# An antibody Fv against a plant autophagy-related protein

The target was an autophagy-related protein from Mesangiospermae.

Target sequence: MAKSSFKLEHPLERRQAEAARIREKYPDRIPVIVEKAERSDIPDIDKKKYLVPADLTVGQFVYVVRKRIKLSAEKAIFIFVKNTLPSTAAMMSAIYEESKDEDGFLYMTYSGENTFGSM

Starting Fv, numbered sequentially along each chain: VH: QVQLLESGGKLVKPGGSLRLSCAASGFTFKSHDMIWIRQAPGKGLEWISYIDPDGDTKIYADSLMGRFTISRDNAKNSLYLQMNSLRTEDTAVYYCAREANWVKDDWGPPLYLGHWGQGTLVTVSS VL: DIVMTQSPLSLPVTPGEPASISCRSSQSLLLSNGNSNVEWYLQKPGQSPQLLIYLITIRASGVPDRFSGSGSGTDFTLKISRVEAEDAGVYYCMQDFDDSRTFGGGTKVEIK

A model of the two together, with the target as the first chain:
Amino acid sequence: MAKSSFKLEHPLERRQAEAARIREKYPDRIPVIVEKAERSDIPDIDKKKYLVPADLTVGQFVYVVRKRIKLSAEKAIFIFVKNTLPSTAAMMSAIYEESKDEDGFLYMTYSGENTFGSM
Amino acid sequence: QVQLLESGGKLVKPGGSLRLSCAASGFTFKSHDMIWIRQAPGKGLEWISYIDPDGDTKIYADSLMGRFTISRDNAKNSLYLQMNSLRTEDTAVYYCAREANWVKDDWGPPLYLGHWGQGTLVTVSS
Amino acid sequence: DIVMTQSPLSLPVTPGEPASISCRSSQSLLLSNGNSNVEWYLQKPGQSPQLLIYLITIRASGVPDRFSGSGSGTDFTLKISRVEAEDAGVYYCMQDFDDSRTFGGGTKVEIK
Repeated sequence: MAKSSFKLEHPLERRQAEAARIREKYPDRIPVIVEKAERSDIPDIDKKKYLVPADLTVGQFVYVVRKRIKLSAEKAIFIFVKNTLPSTAAMMSAIYEESKDEDGFLYMTYSGENTFGSM
Repeated sequence: QVQLLESGGKLVKPGGSLRLSCAASGFTFKSHDMIWIRQAPGKGLEWISYIDPDGDTKIYADSLMGRFTISRDNAKNSLYLQMNSLRTEDTAVYYCAREANWVKDDWGPPLYLGHWGQGTLVTVSS
Repeated sequence: DIVMTQSPLSLPVTPGEPASISCRSSQSLLLSNGNSNVEWYLQKPGQSPQLLIYLITIRASGVPDRFSGSGSGTDFTLKISRVEAEDAGVYYCMQDFDDSRTFGGGTKVEIK
């Protein structure tokens, strides 16, 4: 699987410490790392770290990502968690409980293609 | 504490030009999208223009017909609106606004307006 | 441009009673991932507007839970479960579909 650049740039101990600290300070929020899939031609995102409300749905968060990358309404975007496309109706808190990383962040990858191999 | 202070509003004649400023403090200005919004007297809100943190993306309401230019100076923590070929219907209070932060500046903000200035009045009249 | 039509234009409300404000867009705001974004702002007398709701349903920080938003497609609603005196002002919806941004015409809420 493609490696997260956030994971490559930051040692596990630092990622764990940051996630633990932010969760303690904002217990009603979900810490998320958003990265572009490798080889996707979709625009880059300007910031990787997001602290989202627990009651935000995946579909609502996809909209936030669309606007951060300035993606026009007619173009598709897909956001993956552990190489799987989650339901847009799912709550981010539920996805976090199921799929958070050992470091305490939820990792999401976005792509312009609905194919896992494009990551 | 986040503060936005607009200035430069005054009486100008139709066809004239005016530059508005918005001084920002209490946050990392260079990390934020900025927006101008106006409100004609007794009327509702009208979105005017958007600029991203680097100034690379600028978007304008169609109603402006290319007469306004948004810009920013991140070294001076300042947002600007250059208004040309002013018309009486441009009479309004002009607000600058910043998106709300969920946490800190190094975390991705939502694209929603959580902080507004107090506004500056532009009057266009003969 | 997408027109946002608010109703009612004026809403007198007794304190403690519920209030409901409607906003209708001139075209569907649906995207492949669901609705885009509808925001609700309150402008209290003599003040700048303040954000109440974004992404249709999410309360901004510090906004009381008596405020809630809902809607889909072309129809969007802001509800106040128990109106308080401090809720007086003009409420605006706003959409930002495809870089277009337009506000509704406003709903003046008066507390009796």

All structures and shifts in binding were computed predictions, and none was checked by experiment.

## 1. Light I58P

Light I58P ranked lower than the starting design, which remained the template. In CDR-L2, Ile58 had rested against target Pro53, Asp55 and Leu56, whereas proline reached only Leu56. Light Leu55 picked up a contact with that same leucine, but this apparently did not make up for the surface the isoleucine had covered.

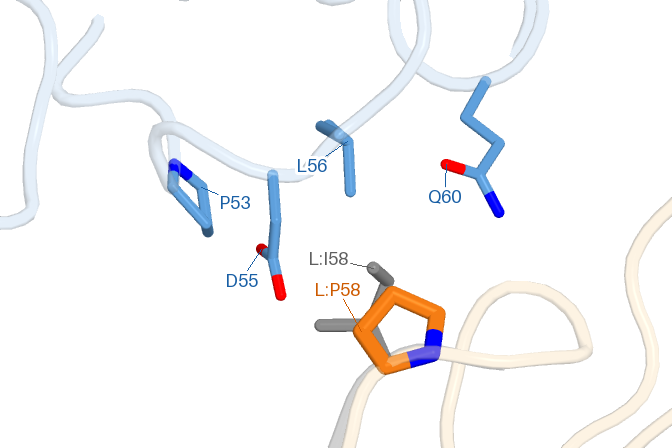
Light I58P beside target Pro53, Asp55, Leu56 and Gln60, with the old side chain gray, the new one orange and target residues blue. Each close-up shows one of several predicted models, with close polar atoms joined by dashes; a bond that most other predictions lack is treated as absent in the text.

## 2. Heavy W107Y

Heavy W107Y left the ranking about where it was and was not kept. This CDR-H3 tryptophan had nestled among target Ile22, Pro31, Lys49, Tyr50, Leu51 and Phe105. The smaller tyrosine lost Pro31 and Phe105 but hydrogen-bonded to target Glu18, while heavy Asp105 and Asp106 found new salt bridges. The polar gains may have offset the poorer filling of a largely hydrophobic pocket.

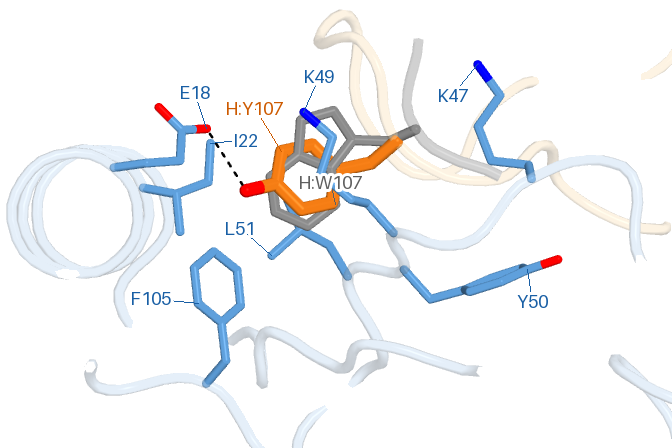
Heavy W107Y among target Glu18, Ile22, Lys49, Tyr50, Leu51 and Phe105.

## 3. Light N33D + N35S

Light N33D + N35S was predicted to boost binding and became the template. In CDR-L1, Asp33 gave up the asparagine's hydrogen bond to the target Gly59 backbone and formed a salt bridge with target Arg66, while staying against Val62. Light Ser35 settled against target Val62 and Tyr63, where Asn35 had made no lasting contact.

Elsewhere, heavy Pro110 met target Val64, and heavy Pro109 left target Lys47. Charge pairing and a closer fit to the target helix were both plausible causes, but neither change was tested alone.

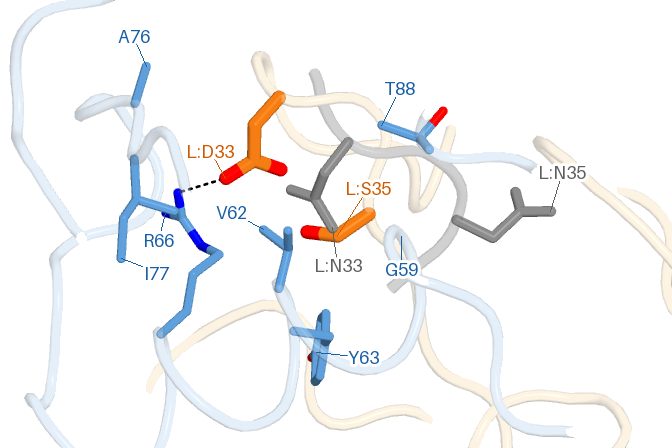
Light N33D + N35S with target Gly59, Val62, Tyr63 and Arg66.

## 4. Light L31F

The light L31F variant ranked level with the template and was set aside. Like the leucine, this CDR-L1 phenylalanine lay against target Tyr63, Arg66 and Ala73, so the larger ring found no new partner. Packing of heavy Pro110 against target Val64 and of light Asp96 against target Tyr63 lapsed without evident cost.

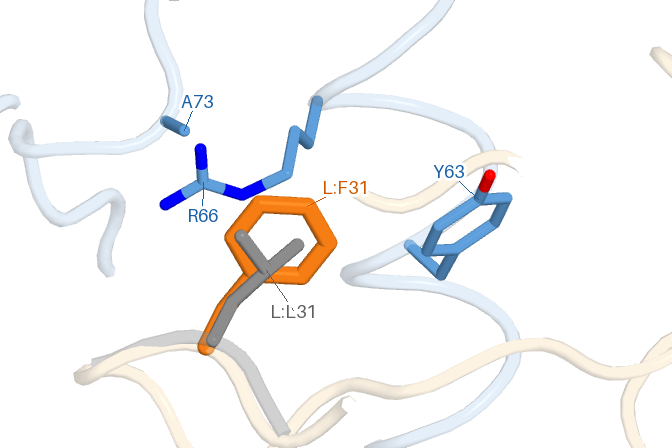
Light L31F against target Tyr63, Arg66 and Ala73.

## 5. Heavy Y50F + light L31F

Combining heavy Y50F + light L31F made no appreciable difference to predicted binding, and the template stood. Light Phe31 again kept the leucine's partners. In CDR-H2, residue 50 only grazed target Lys70 with or without its hydroxyl, which suggested that this group did little at the interface.

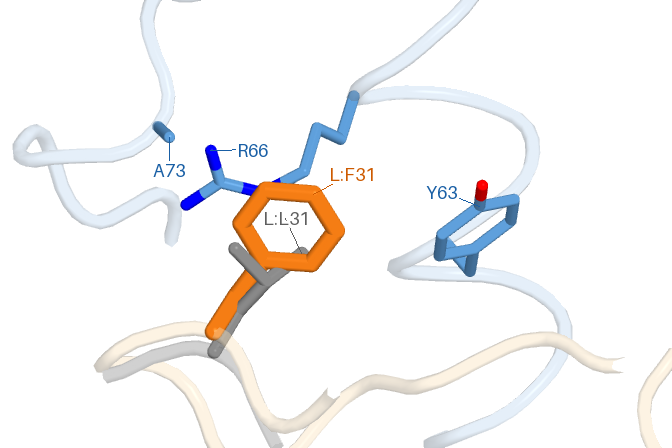
The light L31F change with target Tyr63, Arg66 and Ala73.

## 6. Heavy D106V + light L55I

Heavy D106V + light L55I was predicted to diminish binding and was dropped. In CDR-H3, valine removed an awkward approach between Asp106 and the like-charged target Glu18, but reduced the salt bridge with target Lys49 to simple packing. In CDR-L2, Ile55 preserved the leucine's backbone hydrogen bond to target Gln60 and its contacts with Gln60 and Tyr63. The cost could have come from losing a polar partner for the lysine, or from the different shape of the beta-branched isoleucine.

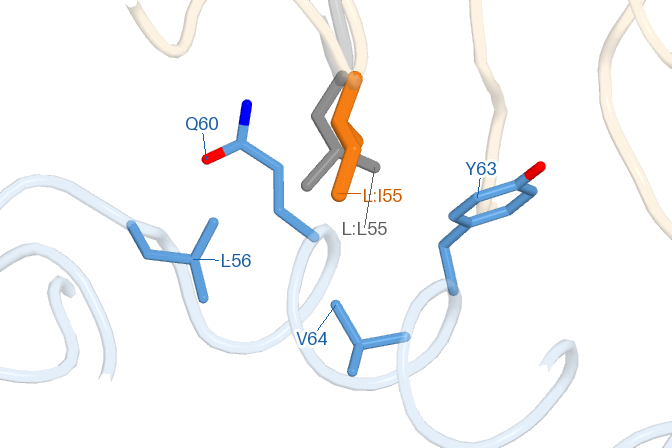
Light L55I beside target Leu56, Gln60, Tyr63 and Val64.

## 7. Heavy G108K + light T57P

With heavy G108K + light T57P, the design ranked far lower than the template. Heavy Lys108 kept the glycine's main-chain hydrogen bond to target Lys49, added another to Leu51 and lay against Tyr50, but it brought positive charge close to target Arg68. Nearby, heavy Asp106 switched its salt bridge from target Lys49 to Lys47.

In CDR-L2, proline removed the hydrogen bond from Thr57 to target Gln60. Repulsion, the missing bond and proline's backbone constraints could each have contributed, and neither change was kept.

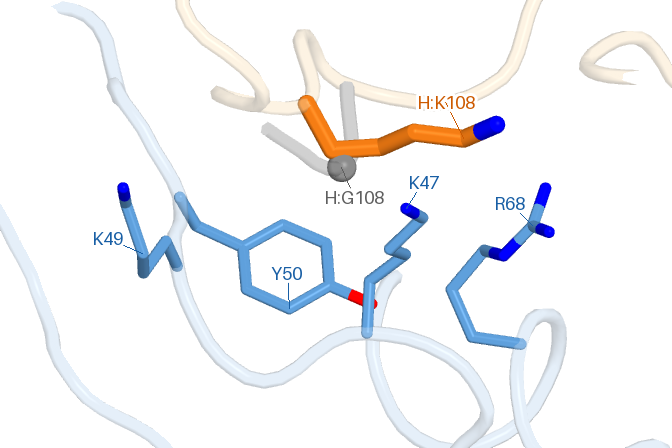
Heavy G108K with target Lys47, Lys49, Tyr50 and Arg68.

## 8. Heavy D105G + D106S

Predicted binding was essentially unchanged by heavy D105G + D106S, so the template stayed. Neither aspartate nor glycine at heavy position 105 held a persistent contact. Heavy Ser106 replaced the salt bridge to target Lys49 with a hydrogen bond and no longer placed a negative charge near target Glu18. In this pairing, a neutral polar partner for the lysine seemed sufficient.

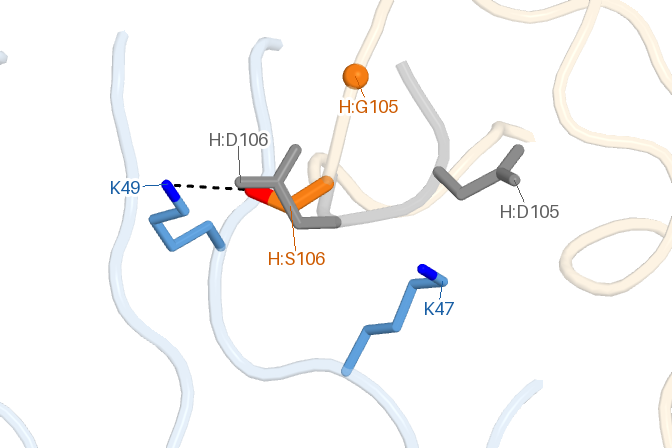
Heavy D105G + D106S near target Lys47 and Lys49.

## 9. Light N37T + L55K

Light N37T + L55K ranked far lower and was discarded. In the template, light Asn37 and Leu55 both leaned on target Tyr63, and Leu55 also engaged target Gln60. The variant could not be placed reliably on the target, so its contacts were unknown. A charged lysine may have been a poor substitute for a packed leucine, although the threonine could also have been responsible.

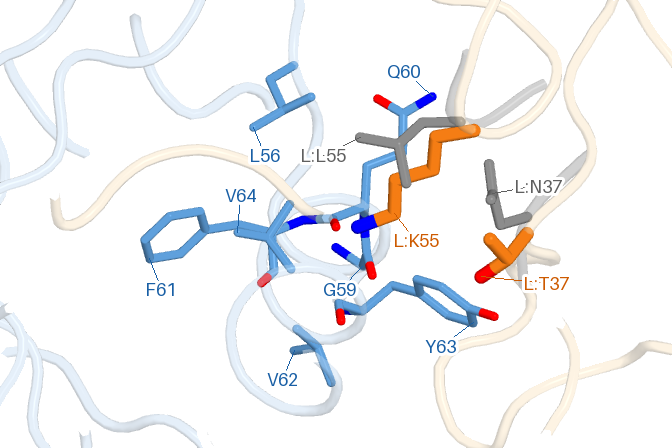
Light N37T + L55K superimposed on the template's pose, with target Leu56 and Gly59 through Val64.

## 10. Heavy W102L + G108F

The heavy W102L + G108F variant ranked on a par with the template and was not adopted. Shrinking Trp102 to leucine cost this CDR-H3 position its contact with target Leu51. Heavy Phe108 retained the main-chain bond to target Lys49, gained one to Leu51 and rested on Tyr50, while heavy Asp105 formed salt bridges with target Arg21 and Lys25. Gains and losses may have cancelled, and bulk at position 108 could evidently be accommodated in this setting.

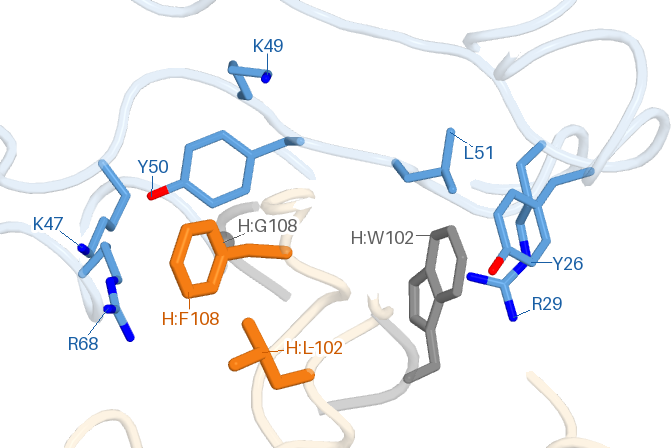
Heavy W102L + G108F with target Tyr26, Lys49, Tyr50, Leu51 and Arg68.

## 11. Heavy D105Y + light I58G

Heavy D105Y + light I58G was predicted to diminish binding sharply and went no further. Heavy Tyr105 reached target Lys47 and Tyr50, where the aspartate had no stable partner, and neighbouring CDR-H3 contacts rearranged. Light Gly58 lost the isoleucine's packing against target Asp55, Leu56 and Gln60, merely brushing the last. That loss echoed light I58P, though the disturbed heavy loop may have shared the blame.

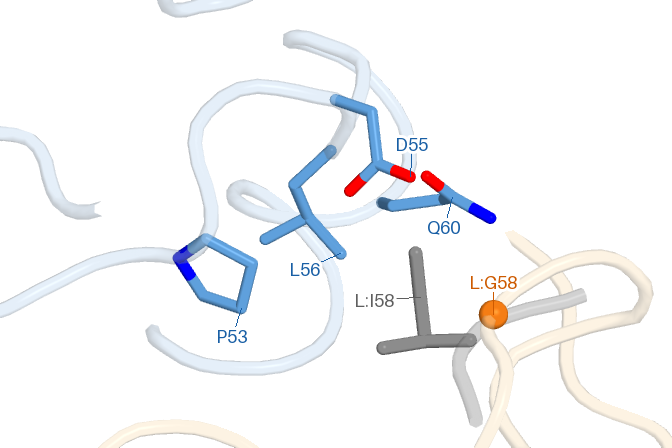
Light I58G beside target Pro53, Asp55, Leu56 and Gln60.

## 12. Light S36R

Light S36R ranked lower, leaving the template in place. Both serine and arginine at this CDR-L1 position only skimmed target Tyr63, and the sole loss was the contact of heavy Pro110 with target Val64, which other variants had shed harmlessly. The contacts did not explain the result.

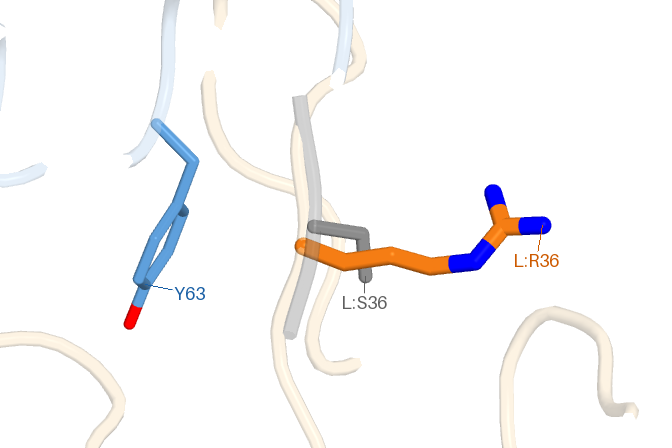
Light S36R next to target Tyr63.

## 13. Heavy K104D

Heavy K104D ranked higher and was carried forward as the template. Neither lysine nor aspartate at this CDR-H3 position touched the target consistently, and heavy Pro110 slipped off target Val64, so direct contacts offered no explanation. A longer-range electrostatic effect was possible, since the loop bound a surface bearing target Lys47, Lys49 and Arg68.

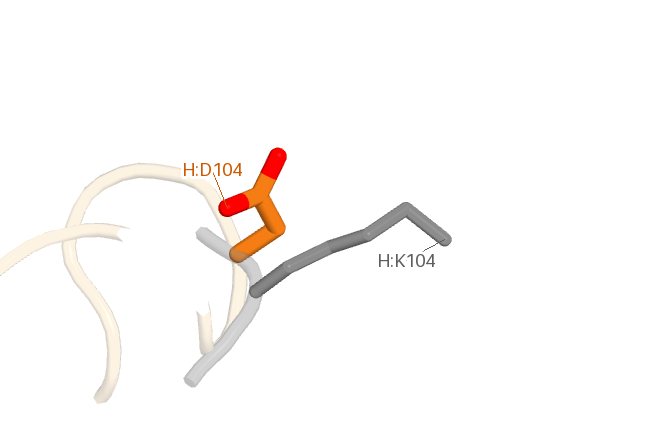
Heavy K104D, with no target residue near enough to be drawn.

## 14. Heavy D52T + light L55W

The pair heavy D52T + light L55W ranked far lower than the new template and was rejected. In CDR-H2, Thr52 lost the aspartate's contact with target Lys70. Light Trp55 spread across target Leu56, Gln60 and Tyr63 but forfeited the backbone hydrogen bond to Gln60, and light Ile58 also parted from that glutamine. The large indole may have crowded CDR-L2, although its effect could not be separated from the heavy-chain change.

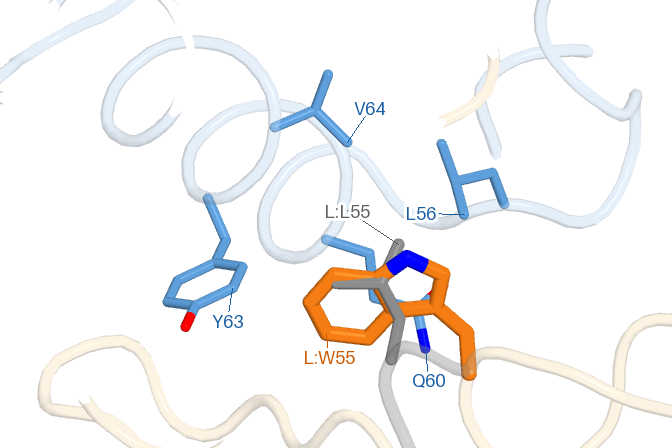
Light L55W with target Leu56, Gln60, Tyr63 and Val64.

## 15. Heavy D33W + light D98S

Heavy D33W + light D98S was predicted to diminish binding, and the template was retained. In CDR-H1, Asp33 had been at the margin of target Arg68, whereas tryptophan lay against target Lys70. In CDR-L3, Ser98 kept a backbone hydrogen bond to target Lys67 but lost the aspartate's packing against target Ala73 and its hydrogen bond to that backbone. Either this loosening or the removal of negative charges facing a basic patch could have mattered.

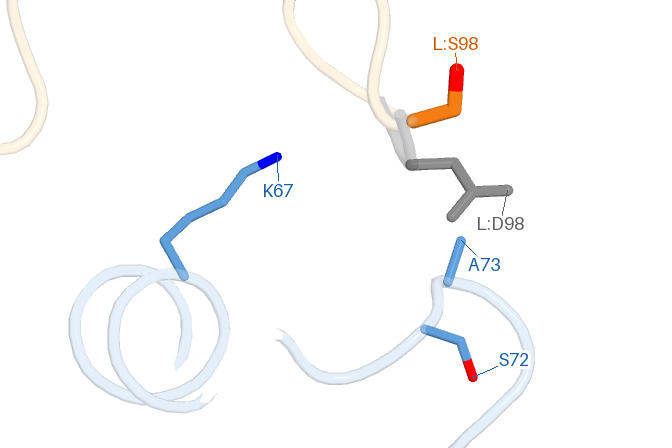
Light D98S beside target Lys67, Ser72 and Ala73.

## The final design and what the target favored

The best design carried heavy K104D + light N33D + light N35S and ranked far higher than the start.

Final sequence: VH: QVQLLESGGKLVKPGGSLRLSCAASGFTFKSHDMIWIRQAPGKGLEWISYIDPDGDTKIYADSLMGRFTISRDNAKNSLYLQMNSLRTEDTAVYYCAREANWVDDDWGPPLYLGHWGQGTLVTVSS VL: DIVMTQSPLSLPVTPGEPASISCRSSQSLLLSDGSSNVEWYLQKPGQSPQLLIYLITIRASGVPDRFSGSGSGTDFTLKISRVEAEDAGVYYCMQDFDDSRTFGGGTKVEIK

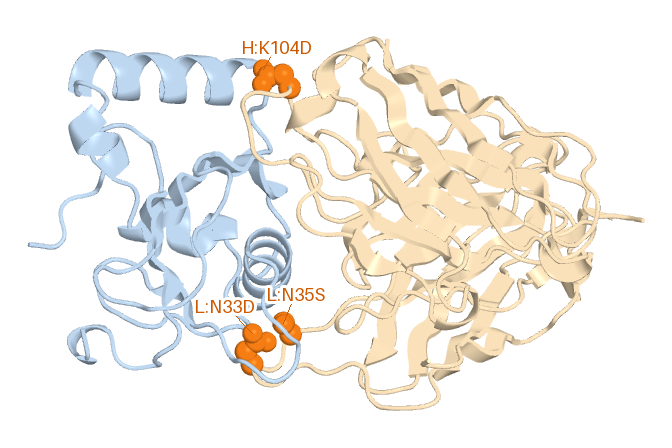
The whole final complex, with the target pale blue, the binder pale orange and the side chains that differ from the start as orange spheres.

The predictions favored a CDR-H3 that paired its backbone with target Lys49 through heavy position 108 and set an aromatic residue, tryptophan or tyrosine, at heavy 107 against target Ile22 and Leu51. Heavy 106 appeared best suited to a polar partner for Lys49, and heavy 104 did better as aspartate than as lysine.

Along the target helix, the favored design matched basic residues with acids: light Asp33 with target Arg66, light Asp96 with target Lys67, and heavy Glu99 with target Arg68, though the last two pairs were never probed. Light Leu31, Ser35, Asn37 and Leu55 surrounded target Tyr63, with phenylalanine equally acceptable at position 31. Light Thr57 hydrogen-bonded to target Gln60, and light Ile58 supplied hydrophobic cover for target Pro53 and Leu56.

The predictions argued against replacing light Ile58 with proline or placing arginine at light 36. On the weaker evidence of paired changes, they also discouraged replacing light Leu55, putting proline at light 57 or glycine at light 58, giving up light Asp98, and bringing a lysine close to target Arg68.